# Side-chain changes in a minibinder against a (p)ppGpp synthase/HD superfamily hydrolase

Target sequence: MQHLDHAIQIAHDAHERQMDKTGGPYFAHCQRVAGLVSGDEERTIAYLHDVVEKGSGWTLDRLREEGFPPAVVSAVDALTRRPDEADDQFVRRAASNPLALPVKQADLEDNLQQAEQAGKNPEKYQRGLDLLRDIRNGR

Starting binder: MSAEKEELLQAIRRAFARMQLAIQNEVYRRARARGGASERAAERALQELHVLFQERLDEILERIEQ

Backbone model:
């Protein structure tokens, strides 16, 4: 409970004035991703999933200093793209972390919805979802 | 939990997420026509609405899981 409330506050502040593909607040994207997963732990990760990538001054070390459990920090790390990482490499790495996997699926689903509503190319997000389906099926 | 029940829970979550995105888009479209103060008010209202919807969604999902 307290980790989730803390993550909500961090994400709200970190994504202030950031927009999604539809021109709505990026924080609302985080809210929808959290609504697509279950339990306080996955929802905590959902709110934090882009804080390191898009938040000013946020690092994995700072998340540890804020008191988030190692499992949460590890999942956020799995959801943070590496330099020069191809899309499929990133999806596979996120999928290898059991807590990150449902958050990555939710993130791709929401981005697909955003792209469709904004009239933007959805192929990247559909490919990611197809890859996750294959991984869950043992491929 | 059965695969059929899990699919139902996820379908409900997806319906809520789709609804939230649609409501957000319409509310922000109207608020932008009126300016920055209207946008901030819309943002606060949508945040409060999200909390209420999440609480109701969680109650529904818990009842179905039982």
């Amino acid at each position: 409970m307290q980790h989730l409330d803390h993550a909500i506050q961090i994400a709200h502040d970190a994504h202030e004035r950031q927009m999604d593909k539809t021109g709505g607040p990026y924080f609302a994207h985080c809210q929808r991703v959290a609504g697509l997963v279950s339990g306080d732990e996955e929802r905590t990760i959902a709110y934090l999933h882009d804080v390191v990538e898009k938040g000013s001054g946020w690092t994995l070390d700072r998340l540890r200093e804020e008191g988030f459990p190692p499992a949460v920090v590890s999942a956020v790390d799995a959801l943070t793209r590496r330099p020069d990482e191809a899309d499929d490499q990133f999806v596979r790495r996120a999928a290898s972390n059991p807590l990150a996997l449902p958050v990555k699926q939710a993130d791709l689903e929401d981005n697909l919805q955003q792209a469709e509503q904004a009239g933007k190319n959805p192929e990247k997000y559909q490919r990611g979802l197809d890859l996750l389906r294959d991984i869950r099926n043992g491929r | 939990m059965s695969a059929e029940k899990e699919e139902l829970l996820q379908a409900i979550r997806r319906a809520f997420a789709r609804m939230q995105l649609a409501i957000q888009n319409e509310v922000y479209r109207r608020a932008r026509a009126r300016g920055g103060a209207s946008e901030r008010a819309a943002e606060r209202a949508l945040q409060e609405l999200h909390v209420l919807f999440q609480e109701r969604l969680d109650e529904i999902l818990e009842r179905i899981e039982q």

The target is a (p)ppGpp synthase/HD superfamily hydrolase from Hyphomicrobiales, or possibly one domain of it. The site includes a loop running through Asp20, Thr22, Gly23, Gly24 and Pro25, a helix carrying Phe27, Gln31, Arg32, Gly35 and Leu36, and another helical stretch from Glu109 to Gln117.

The 66-residue binder meets it with two helices. Helix 1 spans all three parts of the site, while helix 2 runs from target Pro25 past Gln31 to a salt bridge with Arg43. All structures and binding effects here are computed predictions, not experimental findings. Each mutant is built on and compared with the best design so far, which I call the template.

## Tyr28 to Arg

With Tyr28 changed to Arg, predicted binding improves over the template. On helix 1, the tyrosine rests against target Pro25, and the arginine reaches both Gly24 and Pro25. A flexible chain may fit this loop better than a bulky ring, despite bringing a positive charge near target Arg32. Elsewhere, binder Gln47 gains a hydrogen bond to target Gln31, while binder Arg18 and Gln20 lose their packing. This mutant becomes the template.

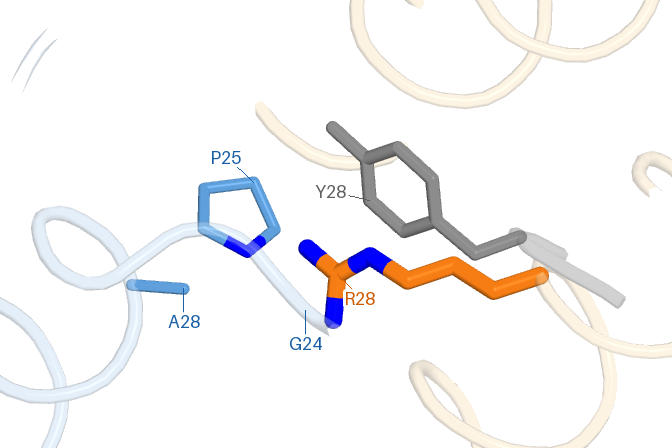
Tyr28 to Arg, with the old side chain in gray, the new one in orange, and target Gly24, Pro25 and Ala28 in blue. Here and below, any dashes link polar atoms that lie close in one sampled model; a bond that most other predictions lack is treated as absent in the text.

## Gln47 to Met

Gln47 to Met is predicted to give a poorer binder than the template. This helix 2 glutamine hydrogen-bonds to target Gln31, whereas methionine lies against target Phe27. The new nonpolar contact apparently does not make up for the lost link to Gln31, and the change is dropped.

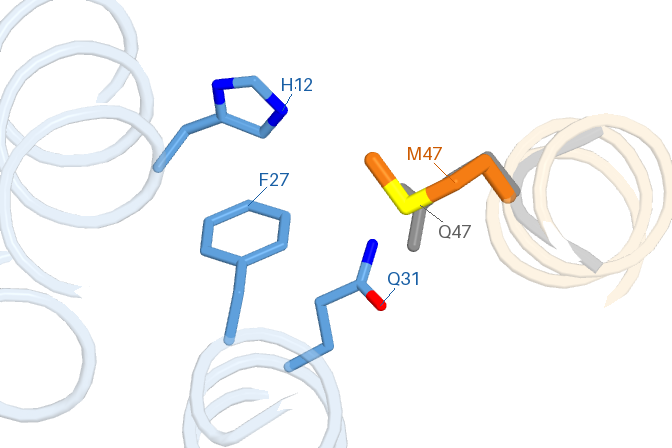
Gln47 to Met, beside target His12, Phe27 and Gln31.

## Val51 to Ala

As modelled, Val51 to Ala makes the design bind about as well as the template. Neither side chain keeps up a contact with the target from this spot on helix 2, which probably explains the indifference. Val51 stays.

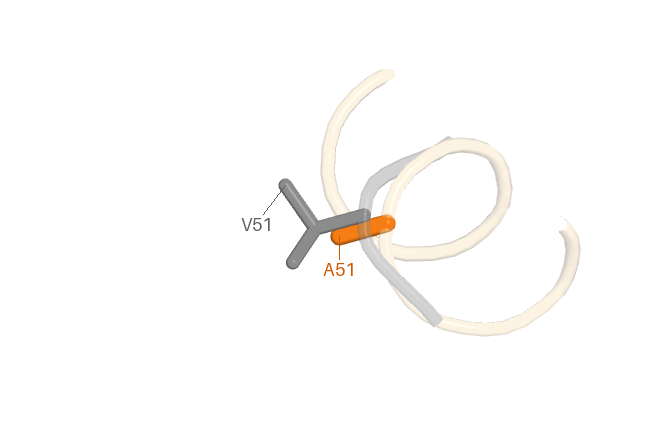
Val51 to Ala, with no target residue near enough to draw.

## Ala22 to Phe and Arg28 to Lys

Predicted binding after Ala22 to Phe and Arg28 to Lys is reduced. Position 22 only grazes target Gln117 with either side chain. Lys28 shifts from the arginine's place on target Gly24 and Pro25 to Gly23 and Gly24, hydrogen-bonding to the Gly23 backbone. Binder Arg32 loses its own bond to that backbone, and binder Gln47 loses its bond to target Gln31. Those losses may matter, but neither change can be blamed alone, and neither is kept.

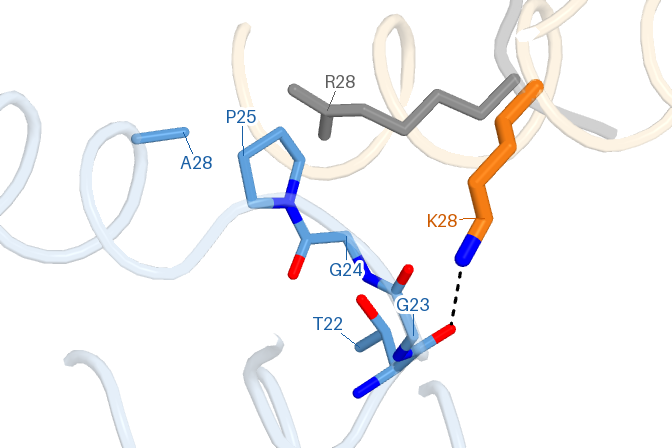
Arg28 to Lys, with target Thr22, Gly23, Gly24, Pro25 and Ala28.

## His50 to Asn

With His50 changed to Asn, predicted binding deteriorates sharply versus the template. The histidine on helix 2 sits against target Gln31. Asparagine keeps that contact and adds a hydrogen bond to it, while binder Gln47 loses its bond to the same residue. The ring may fill this space better than a small amide, though the contacts hardly explain so large a drop. His50 stays.

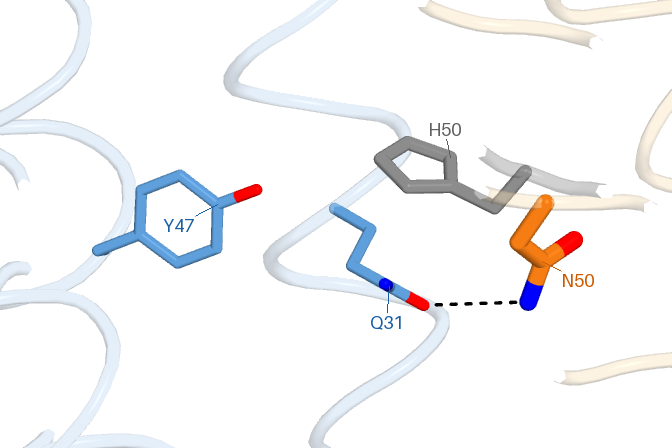
His50 to Asn, next to target Gln31 and Tyr47.

## His50 to Thr

His50 to Thr is expected to yield a poorer binder than the template. Threonine still touches target Gln31, and the only other difference is that binder Arg13 comes near the like-charged target Arg43. With two smaller polar residues falling short, I would infer that the size or shape of histidine matters. It is retained.

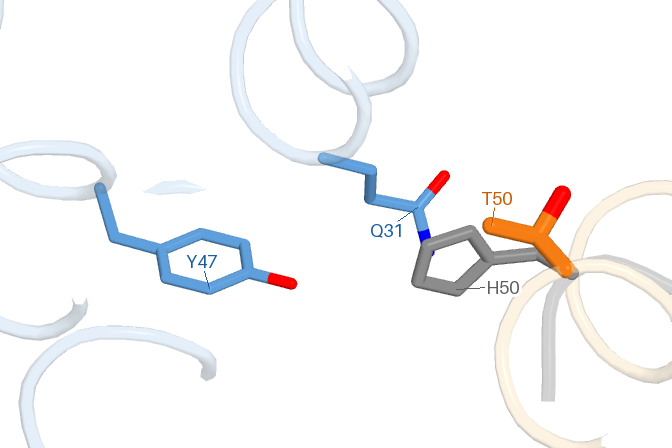
His50 to Thr, next to target Gln31 and Tyr47.

## Asn25 to Ile and Gln47 to Ile

Together, Asn25 to Ile and Gln47 to Ile make the design bind the target better in the prediction. Asn25 hydrogen-bonds to target Thr22 and Gln117, and Ile25 meets both through packing alone. Ile47 settles against target Phe27 and, unlike the earlier methionine, holds a hydrogen bond to target Gln31 through its backbone.

Binder His50 also gains a bond to the Gln31 backbone, while binder Arg32 loses its bond to target Gly23. Adding nonpolar packing while staying tied to Gln31 is a plausible benefit, but the credit belongs to the pair. Both changes enter the template.

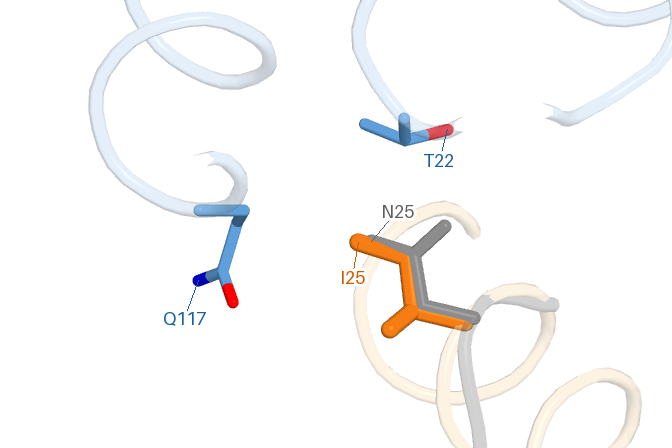
Asn25 to Ile, with target Thr22 and Gln117.

## Ala17 to Leu

With Ala17 changed to Leu, computed binding falls far below the template's. The alanine on helix 1 touches only target Leu36, and leucine extends to target Arg32 and Asp110 as well. On the other helix, binder Ile47 loses both Phe27 and Gln31. This suggests that the larger side chain acts as a wedge and disturbs how the binder sits. Ala17 stays.

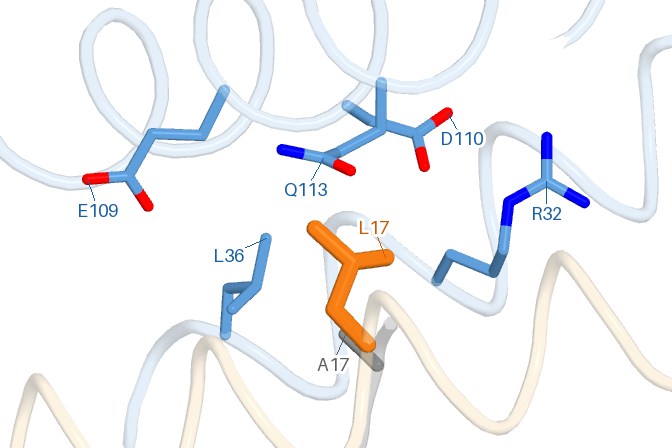
Ala17 to Leu, among target Arg32, Leu36, Glu109, Asp110 and Gln113.

## Ile25 to Ser

Ile25 to Ser leaves the binder on par with the template in predicted binding. Packing against target Thr22 and Gln117 gives way to a hydrogen bond with Gln117. The position seems to accept either kind of contact, so a hydrophobic residue does not look essential here. The template keeps Ile25.

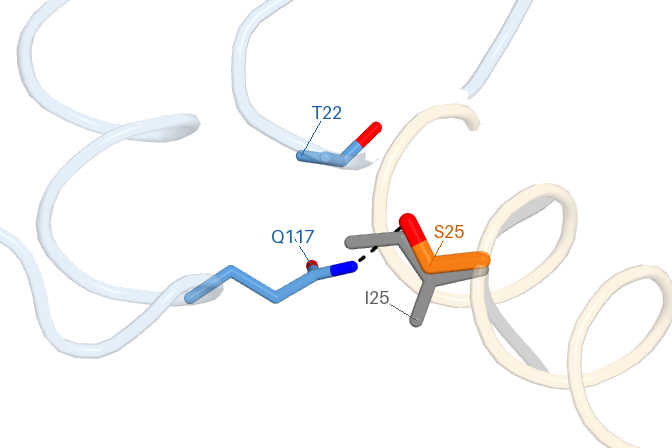
Ile25 to Ser, with target Thr22 and Gln117.

## Arg28 to Val

Arg28 to Val is predicted to make the design bind the target better. In the current template, the arginine hydrogen-bonds to target Thr22 and lies against Gly24, whereas valine rests on Gly23. Binder Gln24 now gains hydrogen bonds to target Asp20 and Thr22, and binder Gln20 regains contact with target Arg32.

A compact side chain may leave Gln24 room to engage the loop. That seems to outweigh the loss of binder Arg14's packing on target Glu109 and of His50's bond to the target Gln31 backbone. Val28 is carried forward.

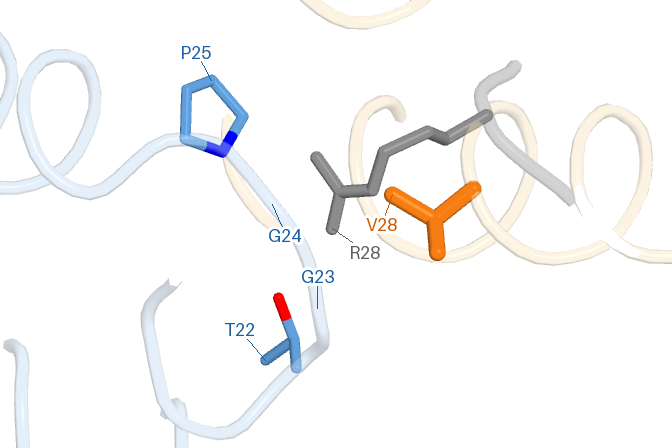
Arg28 to Val, along target Thr22, Gly23, Gly24 and Pro25.

## Ala17 to Val

Modelled binding after Ala17 to Val is essentially unchanged. Valine keeps the contact with target Leu36 and adds Arg32 and Gly35, with nothing lost elsewhere. There appears to be room for a small branch but no reward for it, so Ala17 remains.

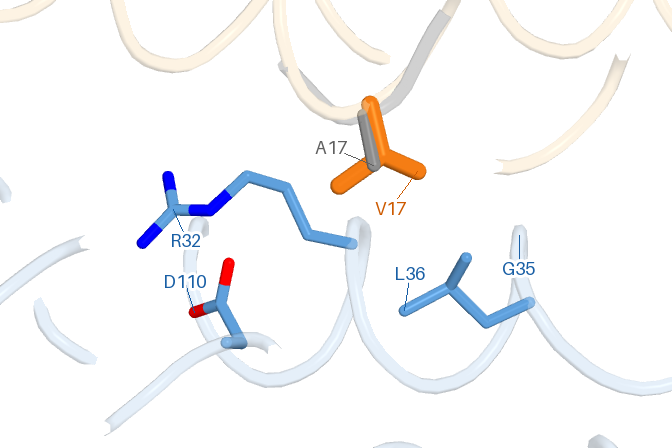
Ala17 to Val, among target Arg32, Gly35, Leu36 and Asp110.

## Ala17 to Lys

With Ala17 changed to Lys, predicted binding deteriorates greatly versus the template. Lysine touches target Arg32 as well as Leu36, but its neighbours suffer. Binder Gln10 loses its hydrogen bond to the target Leu36 backbone, Arg14 its salt bridge with target Glu109, and Gln20 its contact with target Arg32. A long, charged chain probably cannot fit without displacing them. The change is discarded.

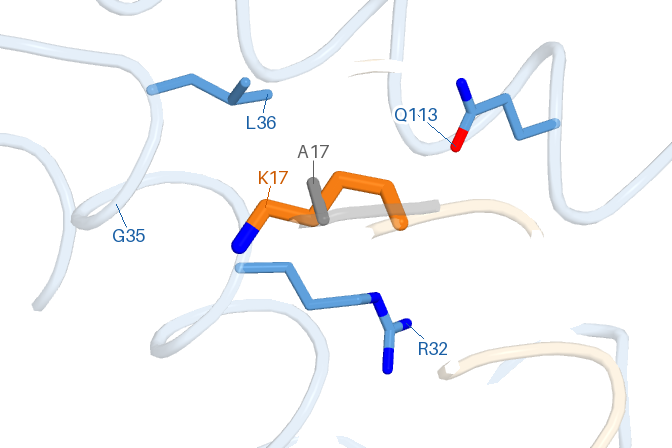
Ala17 to Lys, among target Arg32, Gly35, Leu36 and Gln113.

## Leu21 to Ser and Ile25 to Tyr

Leu21 to Ser with Ile25 to Tyr is expected to give a poorer binder than the template. Leu21 bridges target Arg32, Gln113 and Gln114. Serine keeps only Arg32 of these, though it adds hydrogen bonds to target Gln117. Tyr25 covers target Thr22 and Gln117 as isoleucine does.

At the loop, binder Gln24 loses its bond to target Thr22, and Val28 comes off target Gly23. Either the lost leucine packing or the added ring could be responsible. Neither change is kept.

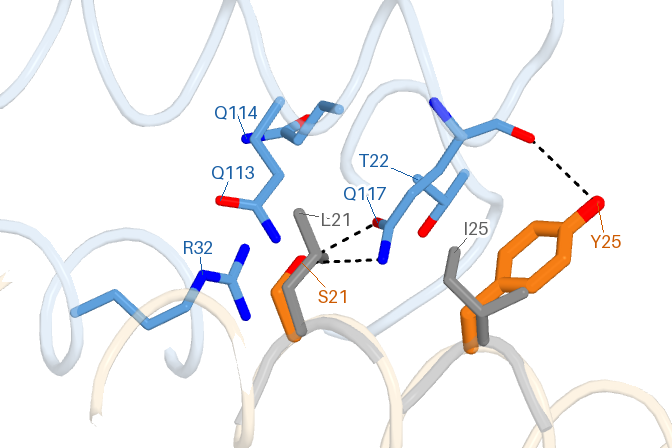
Leu21 to Ser and Ile25 to Tyr, with target Thr22, Arg32, Gln113, Gln114 and Gln117.

## Gln54 to His

Gln54 to His makes little difference to computed binding. The glutamine on helix 2 only brushes target Gln31, Arg32 and Gly35. Histidine sits against Gln31 and Gly35 and hydrogen-bonds to the Gln31 backbone. The contacts do not explain why this brings no gain, and Gln54 stays.

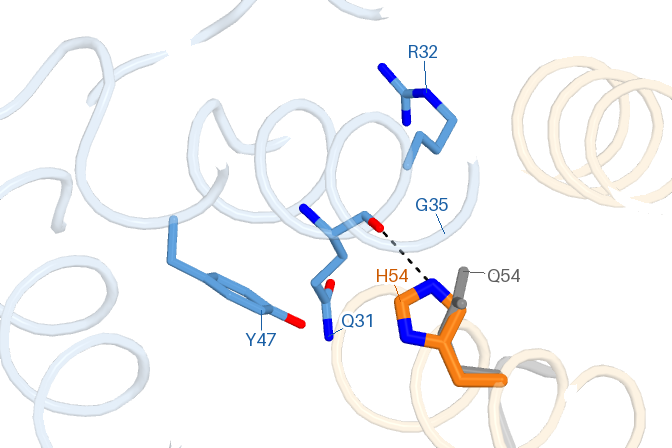
Gln54 to His, facing target Gln31, Arg32, Gly35 and Tyr47.

## Arg14 to Ser and Gln54 to His

Predicted binding after Arg14 to Ser and Gln54 to His is about the same as the template's. Arg14 lies against target Leu36 and forms a salt bridge with Glu109, while serine scarcely reaches either. His54 repeats its contacts with target Gln31 and Gly35. Since His54 alone is neutral, the salt bridge looks dispensable, at least in this combination. The template stays as it is.

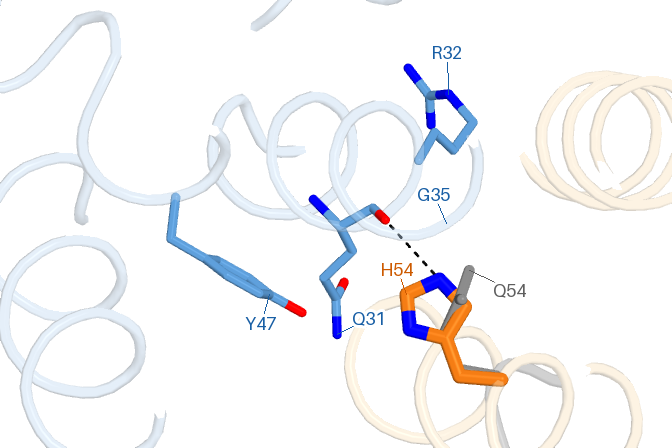
Gln54 to His in the double mutant, facing target Gln31, Arg32, Gly35 and Tyr47.

## Ala17 to Tyr

With Ala17 changed to Tyr, modelled binding is far worse than the template's. The ring reaches beyond target Leu36 to Arg32, Asp110 and Gln113, and the tyrosine hydrogen-bonds to Asp110. Meanwhile binder Gln10 and Arg13 lose their hold on Leu36, Arg13 nears the like-charged target Arg43, and Leu21 loses target Gln114. Crowding is again the likely cause, and Ala17 is kept.

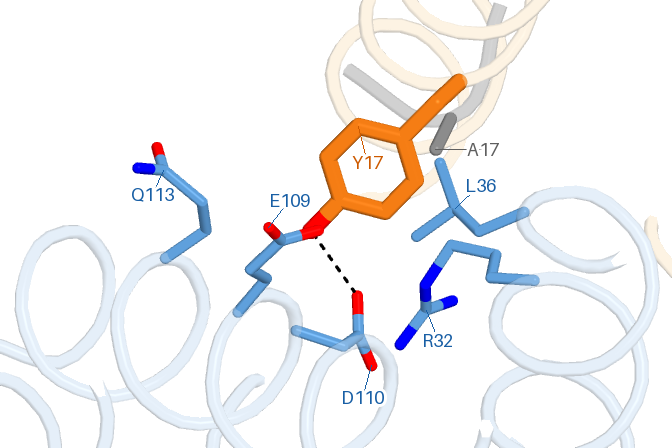
Ala17 to Tyr, among target Arg32, Leu36, Glu109, Asp110 and Gln113.

## The resulting design

The best design overall is: MSAEKEELLQAIRRAFARMQLAIQIEVVRRARARGGASERAAERALIELHVLFQERLDEILERIEQ

It carries Asn25 to Ile, Tyr28 to Val (by way of Arg) and Gln47 to Ile. It is predicted to bind far better than the starting design, and its interface is modelled with confidence.

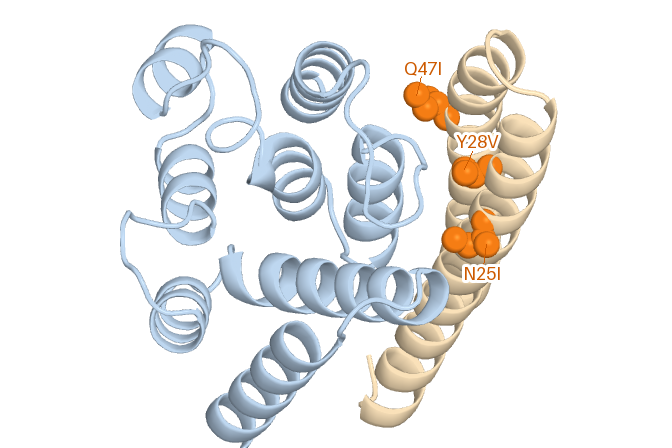
The whole final complex, with the target in pale blue, the binder in pale orange, and the changed side chains Ile25, Val28 and Ile47 as orange spheres.

## What this target wants from a binder

On helix 1, the predictions favor a small residue at position 17 against target Leu36. Ala or Val fits, while Leu, Lys and Tyr cost heavily despite touching more of the target. They also favor compact Val28 over Arg or Tyr at the glycine-containing loop, alongside Gln24 hydrogen-bonding to target Asp20, Thr22 and Arg32. Leu21 spans two target helices and seems worth keeping, although it is never changed alone. Position 25 accepts Ile or Ser.

On helix 2, the predictions favor His50 against target Ala28, Gln31 and Arg32, with Thr and especially Asn to be avoided. The preferred design also has Ile47, introduced together with Ile25, covering target Pro25 and Phe27 while its backbone bonds to Gln31. Methionine there does worse than the original glutamine.

Binder Gln10's bond to the target Leu36 backbone and Asp58's salt bridge with target Arg43 appear in both the starting and final designs, but are not tested directly. Positions 14, 51 and 54 tolerate the changes tried. Above all, the predictions argue against added bulk that gains contacts at one position while dislodging those around it.